Designing an antibody against a charged surface of QueD

How does an antibody grip a surface where acidic and basic side chains sit side by side, with small hydrophobic patches between them? A charge that attracts one neighbor can repel the next, and burying any charge means stripping away water. That is the problem on our target, the putative 6-carboxy-5,6,7,8-tetrahydropterin synthase (QueD) of Pyrococcus abyssi. All structures and binding effects here are predictions, and none is an experimental measurement.

The target sequence: MKRVVSIKRRIYWTKEFDSSHFLELEYESKCRRLHGHTYRVEVEIEGEPNEHGMIFDFNHLSELIKTLDHKVIVSEKWVRYEEGYVLIEKNDKLLKLPRSEVVVIDKPNVTAEYIAEWISERILENAGENVREIRVRVWEDPRSYAEITLTLKPQGS

The starting antibody Fv: VH: QVQLVESGGGVVQPGRSLRLSCTASGFEFSSWRMHWVRQAPAKGLEWVATISMSASKKQYADSVEGRFTFSRDNSQDTLYLQLNSLRPEDTAVYYCARIWMDNEWYFDYWGQGTMVTVSS VL: AIRMTQSPSSFSASTGDRVTITCRASKGISNYVAWYQQKSGKAPKFLIYKASTLQQGVPSRFSGSGSGTDFTLTINSLQSEDFATYYCQQYYSYPLTFGQGTRVEIT

Backbone model:
């Protein structure tokens, strides 16, 4: 008989995006200043092929990351809205930016950990029952990353 | 699979109160701004209220300001809308809904709604 | 508040017809318009954002256009499942407001 007892399948995807942000910190740090990163997102998804032979559609990942690219990412906690603009008040800053240039996330801060969470949540919403695991890494520079791993309940046989 | 399930609707007399609930599943509820939108039988869709993830920021439509109170319990993944001093014009199906992200205020998921009827 | 005026309020159509629904804002709102489909007894279903971008899974026969004050939803070969009420919604500013709806009925 066959020597294979099980098959595990995983896909990998990566893309860079350029964004600016700052951190809310109670202590002095350069990270409190508005600054930019070239982020790299790595996505791994484990599961079975769906009816189209895919574990997950890579085009969805590409479209999701486009929403972050060339944007200033800020926390909802720091913003007010005025007719087509976002006003950002935090860390002795007052910024008024066109709404199209800003991504406002419902996270308490804009750390790599929270960006990875934000991405993982939106991947999960488009994951079918064929997906067992989603892993997201967000690199804010070549040496450091934050990782979120979602383990989903399998469909039993 | 995002799910939003409303409850707590009913028939009440003018001047009375109801509390609506919305239970969420399939997403990280504590990280999302949420909304109530209502639909009167003859008047179409009306946005009612919004609440931030921590409940620190709330906004209400002028038609309900001072009478309705929006709250959330992030430990139970549940929204509440307290409806006080109800009027016949508050008669509607009440939907909870969420937005794609905080500065894109279109409603990507809706509950199935709960009916509130205010009549004598 | 920004008023959204849809036209027509209703009309009858047959499968295969091209259907056009318009929505006019009381002030310039750039492209901050969404469109929804609602079938009787159901919650609204999200179709289009940014005036012209289709949500994933929406059939390509749906299209949106417009900017500023004048917006259009088009169905380019009406199918039997498309008989419903359609709403536009502005999300340029709070309070968020909807058009009054356009009912598309079978002939």
């Amino acid at each position: 008989m066959k020597r294979v007892v099980s098959i595990k399948r995983r896909i990998y995807w990566t893309k860079e995006f350029d964004s600016s942000h700052f951190l809310e910190l109670e202590y002095e740090s350069k990270c409190r200043r508005l600054h930019g990163h070239t982020y790299r997102v790595e996505v791994e998804i484990e599961g079975e092929p769906n009816e189209h032979g895919m574990i997950f559609d890579f085009n969805h990942l590409s479209e999701l990351i486009k929403t972050l690219d060339h944007k200033v990412i800020v926390s909802e906690k720091w913003v007010r809205y005025e007719e087509g603009y976002v006003l950002i008040e935090k860390n002795d800053k007052l910024l008024k930016l066109p709404r199209s240039e800003v991504v406002v996330i419902d996270k308490p801060n804009v750390t790599a950990e929270y960006i990875a969470e934000w991405i993982s949540e939106r991947i999960l919403e488009n994951a079918g029952e064929n997906v067992r695991e989603i892993r997201v890494r967000v690199w804010e520079d070549p040496r450091s990353y934050a990782e979120i791993t979602l383990t989903l309940k399998p469909q039993g046989s | 699979q995002v799910q939003l399930v409303e409850s707590g609707g009913g028939v009440v007399q003018p001047g009375r109160s109801l509390r609506l609930s919305c239970t969420a599943s399939g997403f990280e509820f504590s990280s999302w701004r949420m909304h109530w939108v209502r639909q009167a039988p003859a008047k179409g869709l009306e946005w009612v209220a919004t609440i931030s993830m921590s409940a620190s920021k709330k906004q209400y439509a002028d038609s309900v300001e001072g009478r309705f109170t929006f709250s959330r319990d992030n430990s139970q993944d549940t929204l509440y809308l307290q409806l006080n001093s109800l009027r016949p014009e508050d008669t509607a199906v009440y939907y909870c809904a969420r937005i794609w992200m905080d500065n894109e205020w279109y409603f990507d998921y809706w509950g199935q709604g709960t009916m509130v009827t205010v009549s004598s | 508040a920004i008023r959204m005026t849809q036209s027509p309020s209703s009309f009858s159509a047959s499968t295969g017809d091209r259907v056009t629904i318009t929505c006019r804002a009381s002030k310039g709102i750039s492209n901050y318009v969404a469109w929804y489909q609602q079938k009787s007894g159901k919650a609204p279903k999200f179709l289009i954002y940014k005036a012209s971008t289709l949500q994933q899974g929406v059939p390509s026969r749906f299209s949106g256009s417009g900017s500023g004050t004048d917006f259009t939803l088009t169905i380019n070969s009406l199918q039997s499942e498309d008989f419903a009420t359609y709403y536009c919604q502005q999300y340029y500013s709070y309070p968020l407001t909807f058009g009054q709806g356009t009912r598309v009925e079978i002939t």

Numbering runs sequentially along each chain. Antibody residues are marked heavy or light, and all others belong to the target. We compare each variant with the running best.

We begin with heavy aspartate 102 to glutamate, which is predicted to boost binding. In CDR-H3, the aspartate sits near two acids, Glu76 and Asp106. Glutamate gives up a side-chain hydrogen bond to Tyr81 but stays against Glu76 and Val104 while clearing Asp106 in this model, perhaps easing repulsion. This becomes the running best.

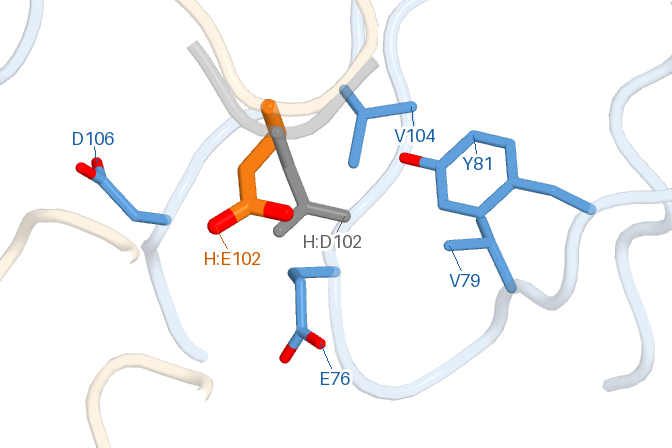
Heavy aspartate 102 to glutamate near Glu76, Tyr81 and Asp106, with the old side chain gray, the new one orange and target residues blue. The close-ups each come from a single predicted structure, whose polar contacts are dashed; the text follows the consensus of the predictions, so the two can differ.

Heavy serine 31 to tryptophan leaves predicted affinity about the same. The CDR-H1 serine only grazes the target, whereas the indole lies against Glu121 and Leu124. Contacts also shift in CDR-H3, possibly offsetting that gain. We keep serine.

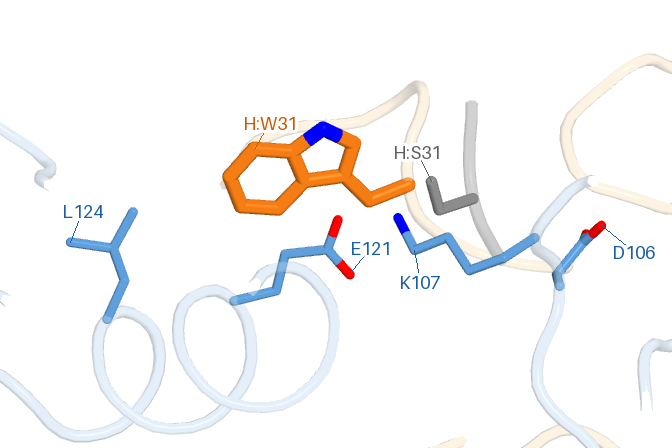
Heavy serine 31 to tryptophan, with Lys107, Glu121 and Leu124.

Now take heavy tryptophan 32 to arginine with heavy glutamate 102 to lysine. This variant is expected to be a weaker binder, although the new residues form salt bridges with Glu125 and Glu76, respectively. The arginine replaces packing against Glu121 and Arg122 with a positive charge beside Arg122, and heavy Lys57 loses its own bridge to Glu76. Those costs may outweigh the new pairs, and neither mutation stays.

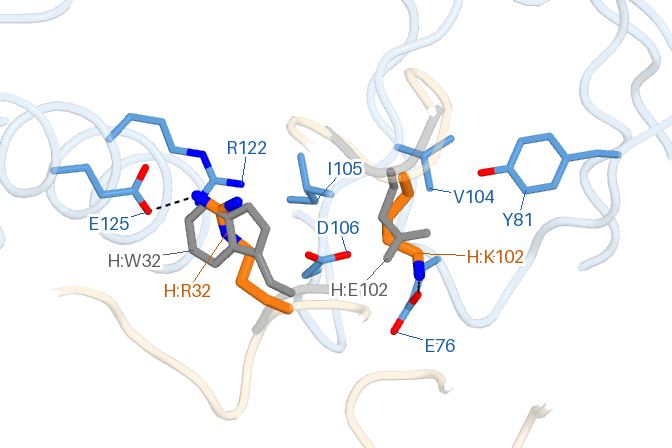
Heavy tryptophan 32 to arginine and heavy glutamate 102 to lysine, with Glu76, Arg122 and Glu125.

With heavy tryptophan 32 to tyrosine and heavy asparagine 103 to aspartate, predicted affinity decreases sharply. The variant cannot be placed reliably on the target, so we have only the old contacts to reason from. The asparagine hydrogen bonds to the backbone of Arg99, Val102 and Val104, and aspartate would bring a charge and no side-chain donor into that snug spot. The pair is set aside.

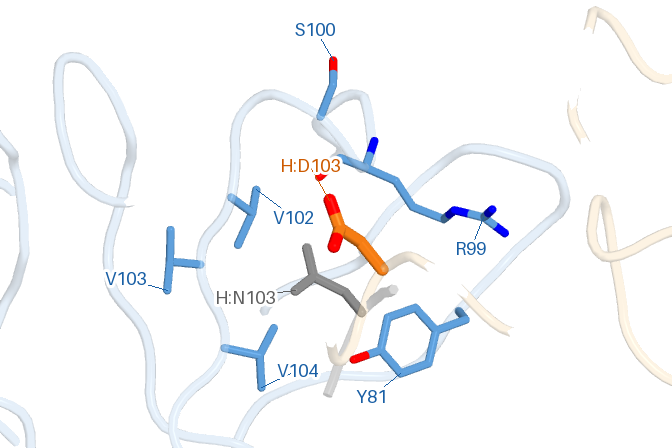
Heavy asparagine 103 to aspartate, with Arg99, Val102 and Val104.

Heavy tryptophan 32 to tyrosine with light glutamine 56 to leucine is computed to be slightly favorable. The tyrosine still rests against Arg122 and adds a hydrogen bond to Glu125, while the CDR-L2 leucine packs against His60, which glutamine only brushes. Both carry forward. Because the tyrosine is tolerated here, heavy Asp103 is the likelier cause of the preceding loss.

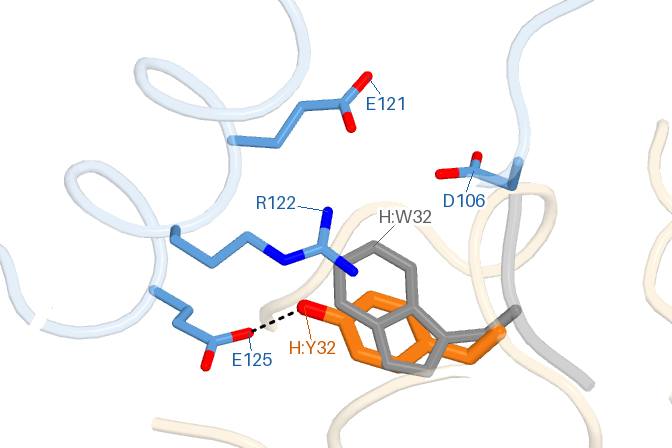
Heavy tryptophan 32 to tyrosine, with Glu121, Arg122 and Glu125.

Heavy glutamate 28 to phenylalanine with light tyrosine 32 to glutamine is computed to be roughly neutral. Phenylalanine extends the contact with Glu121 to Leu124. Glutamine trades packing against Arg99 and a hydrogen bond to the Ser100 backbone for a hydrogen bond to Arg99. The effects may cancel or simply be small, and the running best stands.

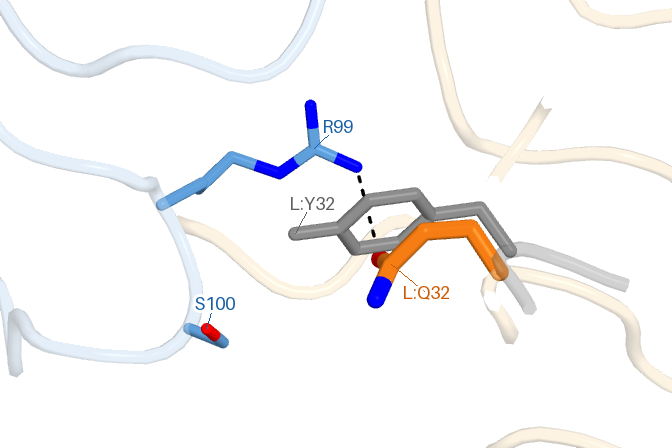
Light tyrosine 32 to glutamine, with Arg99 and Ser100.

Combining heavy methionine 53 to asparagine with heavy glutamate 102 to tyrosine is predicted to diminish binding. In CDR-H2, asparagine loses most of the methionine's contact with Asp106. Tyrosine removes a like charge beside Glu76, but hydrogen bonds to the Val79 and Ser100 backbones disappear elsewhere. Either mutation could be responsible, and both are dropped.

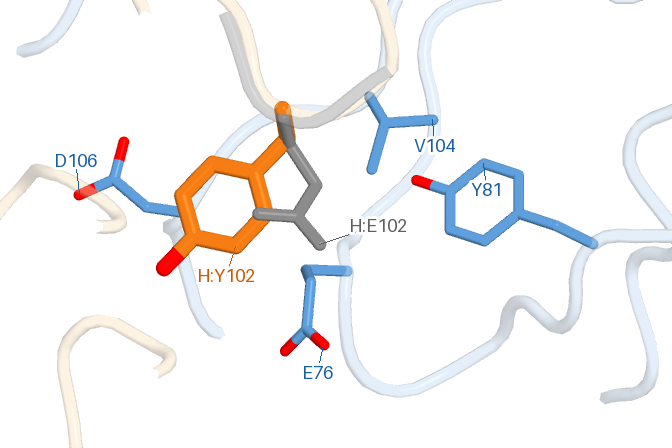
Heavy glutamate 102 to tyrosine, with Glu76, Val104 and Asp106.

Heavy glutamate 28 to tyrosine makes little difference to predicted binding. Like phenylalanine, the ring contacts both Glu121 and Leu124, so reaching Leu124 appears insufficient by itself. The mutation is not kept.

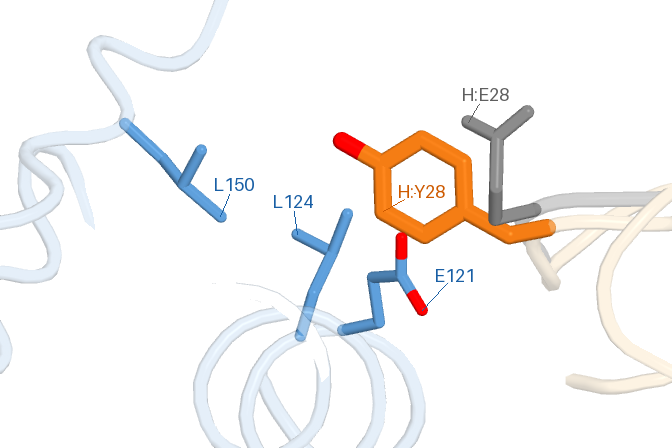
Heavy glutamate 28 to tyrosine, with Glu121, Leu124 and Leu150.

With heavy glutamate 28 to isoleucine and heavy serine 54 to aspartate, predicted affinity increases. Isoleucine reaches Leu124, as the rings do. The serine has no stable partner, whereas aspartate forms a salt bridge with Lys77, despite lying near Glu76. That bridge is a plausible source of the gain, though neither mutation is tested alone. Both join the running best.

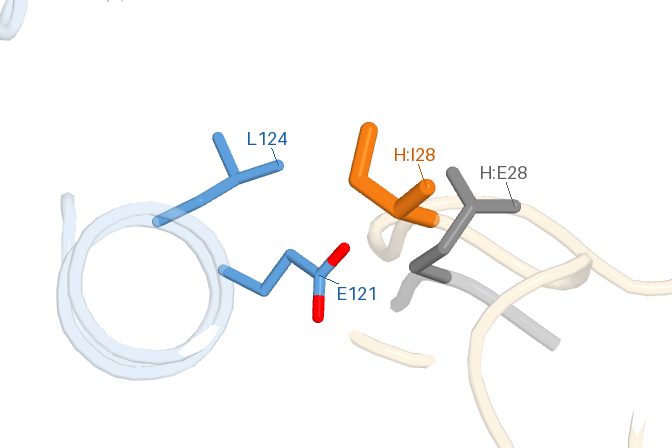
Heavy glutamate 28 to isoleucine, with Glu121 and Leu124.

Next come heavy serine 31 to glutamine and light tyrosine 32 to glutamate, a variant expected to be a much weaker binder. Glutamine adds a hydrogen bond to Arg122, and glutamate forms a salt bridge with Arg99. However, the ring against Arg99 is gone, as is some packing on Leu124 and Thr67. The polar gains may not repay their desolvation, but the contacts do not fully explain so large a loss. We keep neither.

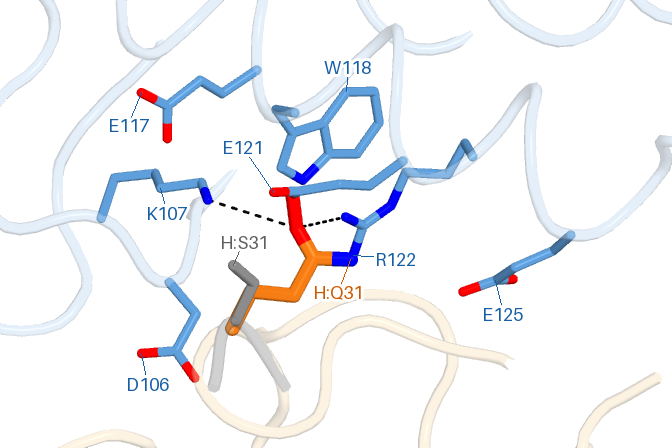
Heavy serine 31 to glutamine, with Lys107, Glu121 and Arg122.

Heavy methionine 53 to tyrosine with heavy arginine 98 to lysine is predicted to boost binding greatly. Tyrosine keeps the contacts with Asp106 and Lys107, leaves Pro108 and spreads onto Glu76 and Lys77. Lysine preserves the salt bridge to Glu125. Nearby, heavy Ser56 gains a hydrogen bond to Lys77, and heavy Tyr32 gains one to the Glu121 backbone. A broad, uncharged ring may suit this patch of mixed charges, but the credit belongs to the pair, and both carry forward.

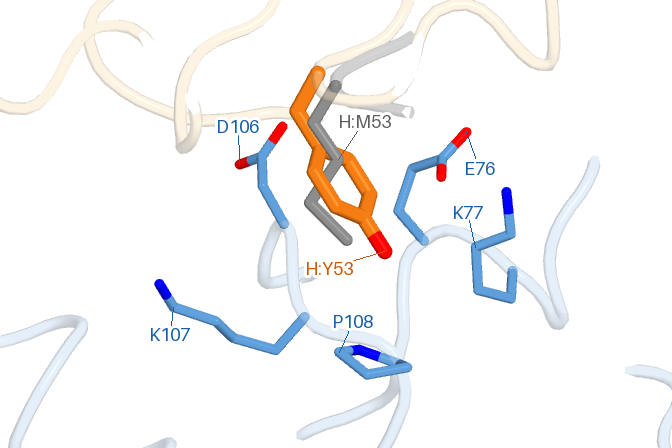
Heavy methionine 53 to tyrosine, with Glu76, Lys77, Asp106 and Lys107.

For heavy asparagine 103 to leucine with light tyrosine 92 to glutamate, predicted affinity holds about level. Leucine loses the hydrogen bond to Val102 but adds Val86 to its packing against Tyr81 and Val104. Glutamate exchanges packing on Glu83 and Gly84 for a hydrogen bond to the Gly84 backbone. The pair is not adopted, but it suggests that aspartate's trouble at heavy 103 is charge more than lost hydrogen bonds.

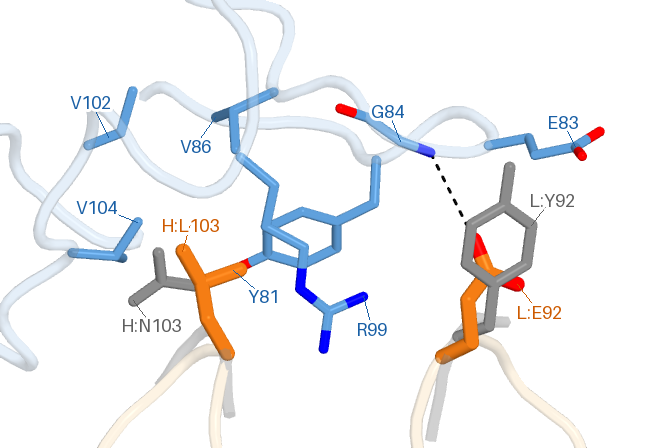
Heavy asparagine 103 to leucine and light tyrosine 92 to glutamate, with Tyr81, Gly84, Val86 and Arg99.

Heavy glycine 26 to asparagine with heavy serine 31 to asparagine is computed to be about neutral. Heavy 26 remains at the fringe of the interface, while heavy Asn31 keeps a hydrogen bond to Glu121 and packs against it, but loses the bond to Lys107. The running best is unchanged.

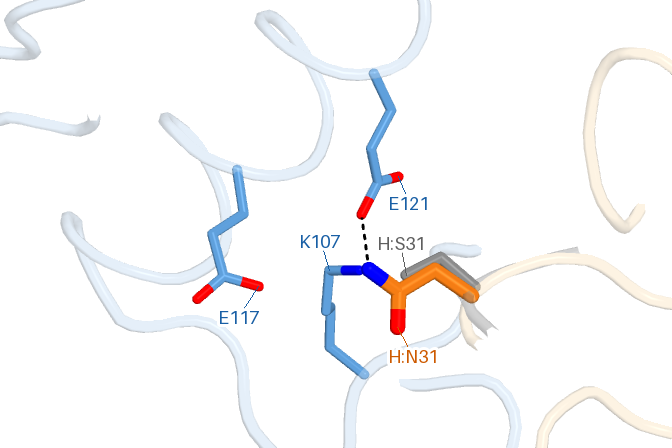
Heavy serine 31 to asparagine, with Lys107, Glu117 and Glu121.

Light tyrosine 91 to leucine is expected to bind about as well as the running best. This CDR-L3 residue hydrogen bonds to Arg99 through its own backbone, which probably explains why either side chain serves. Tyrosine stays.

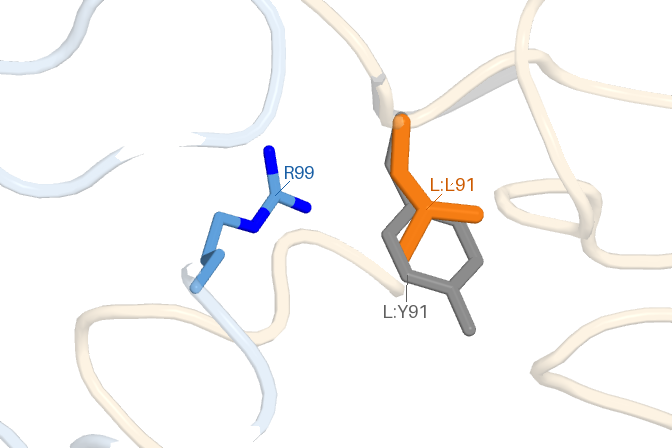
Light tyrosine 91 to leucine, with Arg99.

The overall best therefore carries heavy Ile28, Tyr32, Tyr53, Asp54, Lys98 and Glu102, plus light Leu56. Its interface is modelled with confidence, and it is expected to be a far stronger binder than the start.

Its sequence: VH: QVQLVESGGGVVQPGRSLRLSCTASGFIFSSYRMHWVRQAPAKGLEWVATISYDASKKQYADSVEGRFTFSRDNSQDTLYLQLNSLRPEDTAVYYCAKIWMENEWYFDYWGQGTMVTVSS VL: AIRMTQSPSSFSASTGDRVTITCRASKGISNYVAWYQQKSGKAPKFLIYKASTLQLGVPSRFSGSGSGTDFTLTINSLQSEDFATYYCQQYYSYPLTFGQGTRVEIT

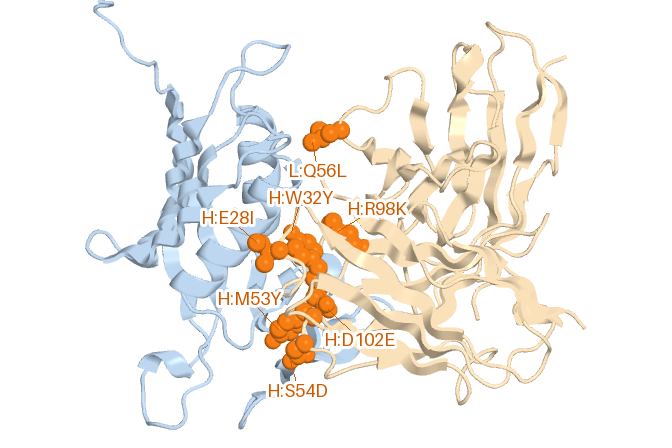
The final complex, with the target pale blue, the antibody pale orange and side chains that differ from the start as orange spheres.

So what does this target want? The predictions favor a CDR-H3 core, with heavy Trp100, Met101 and Trp105, all left unvaried, covering Leu64, Val103, Trp118 and Tyr81. They favor an uncharged residue at heavy 103 and glutamate over aspartate at heavy 102, although Asp106 is close again in the final model, leaving the reason uncertain.

Around that core, the preferred combinations place tyrosines at heavy 32 and 53 across mixed charges, an acid at heavy 54 by Lys77, lysine at heavy 98 by Glu125, and aliphatic side chains at heavy 28 and light 56. Extra bulk at heavy 28 or 31 alone brings no predicted gain. On the evidence of paired mutations, the models discourage aspartate at heavy 103, and discourage trading the rings at heavy 32 or light 32 for charges, even when a salt bridge results.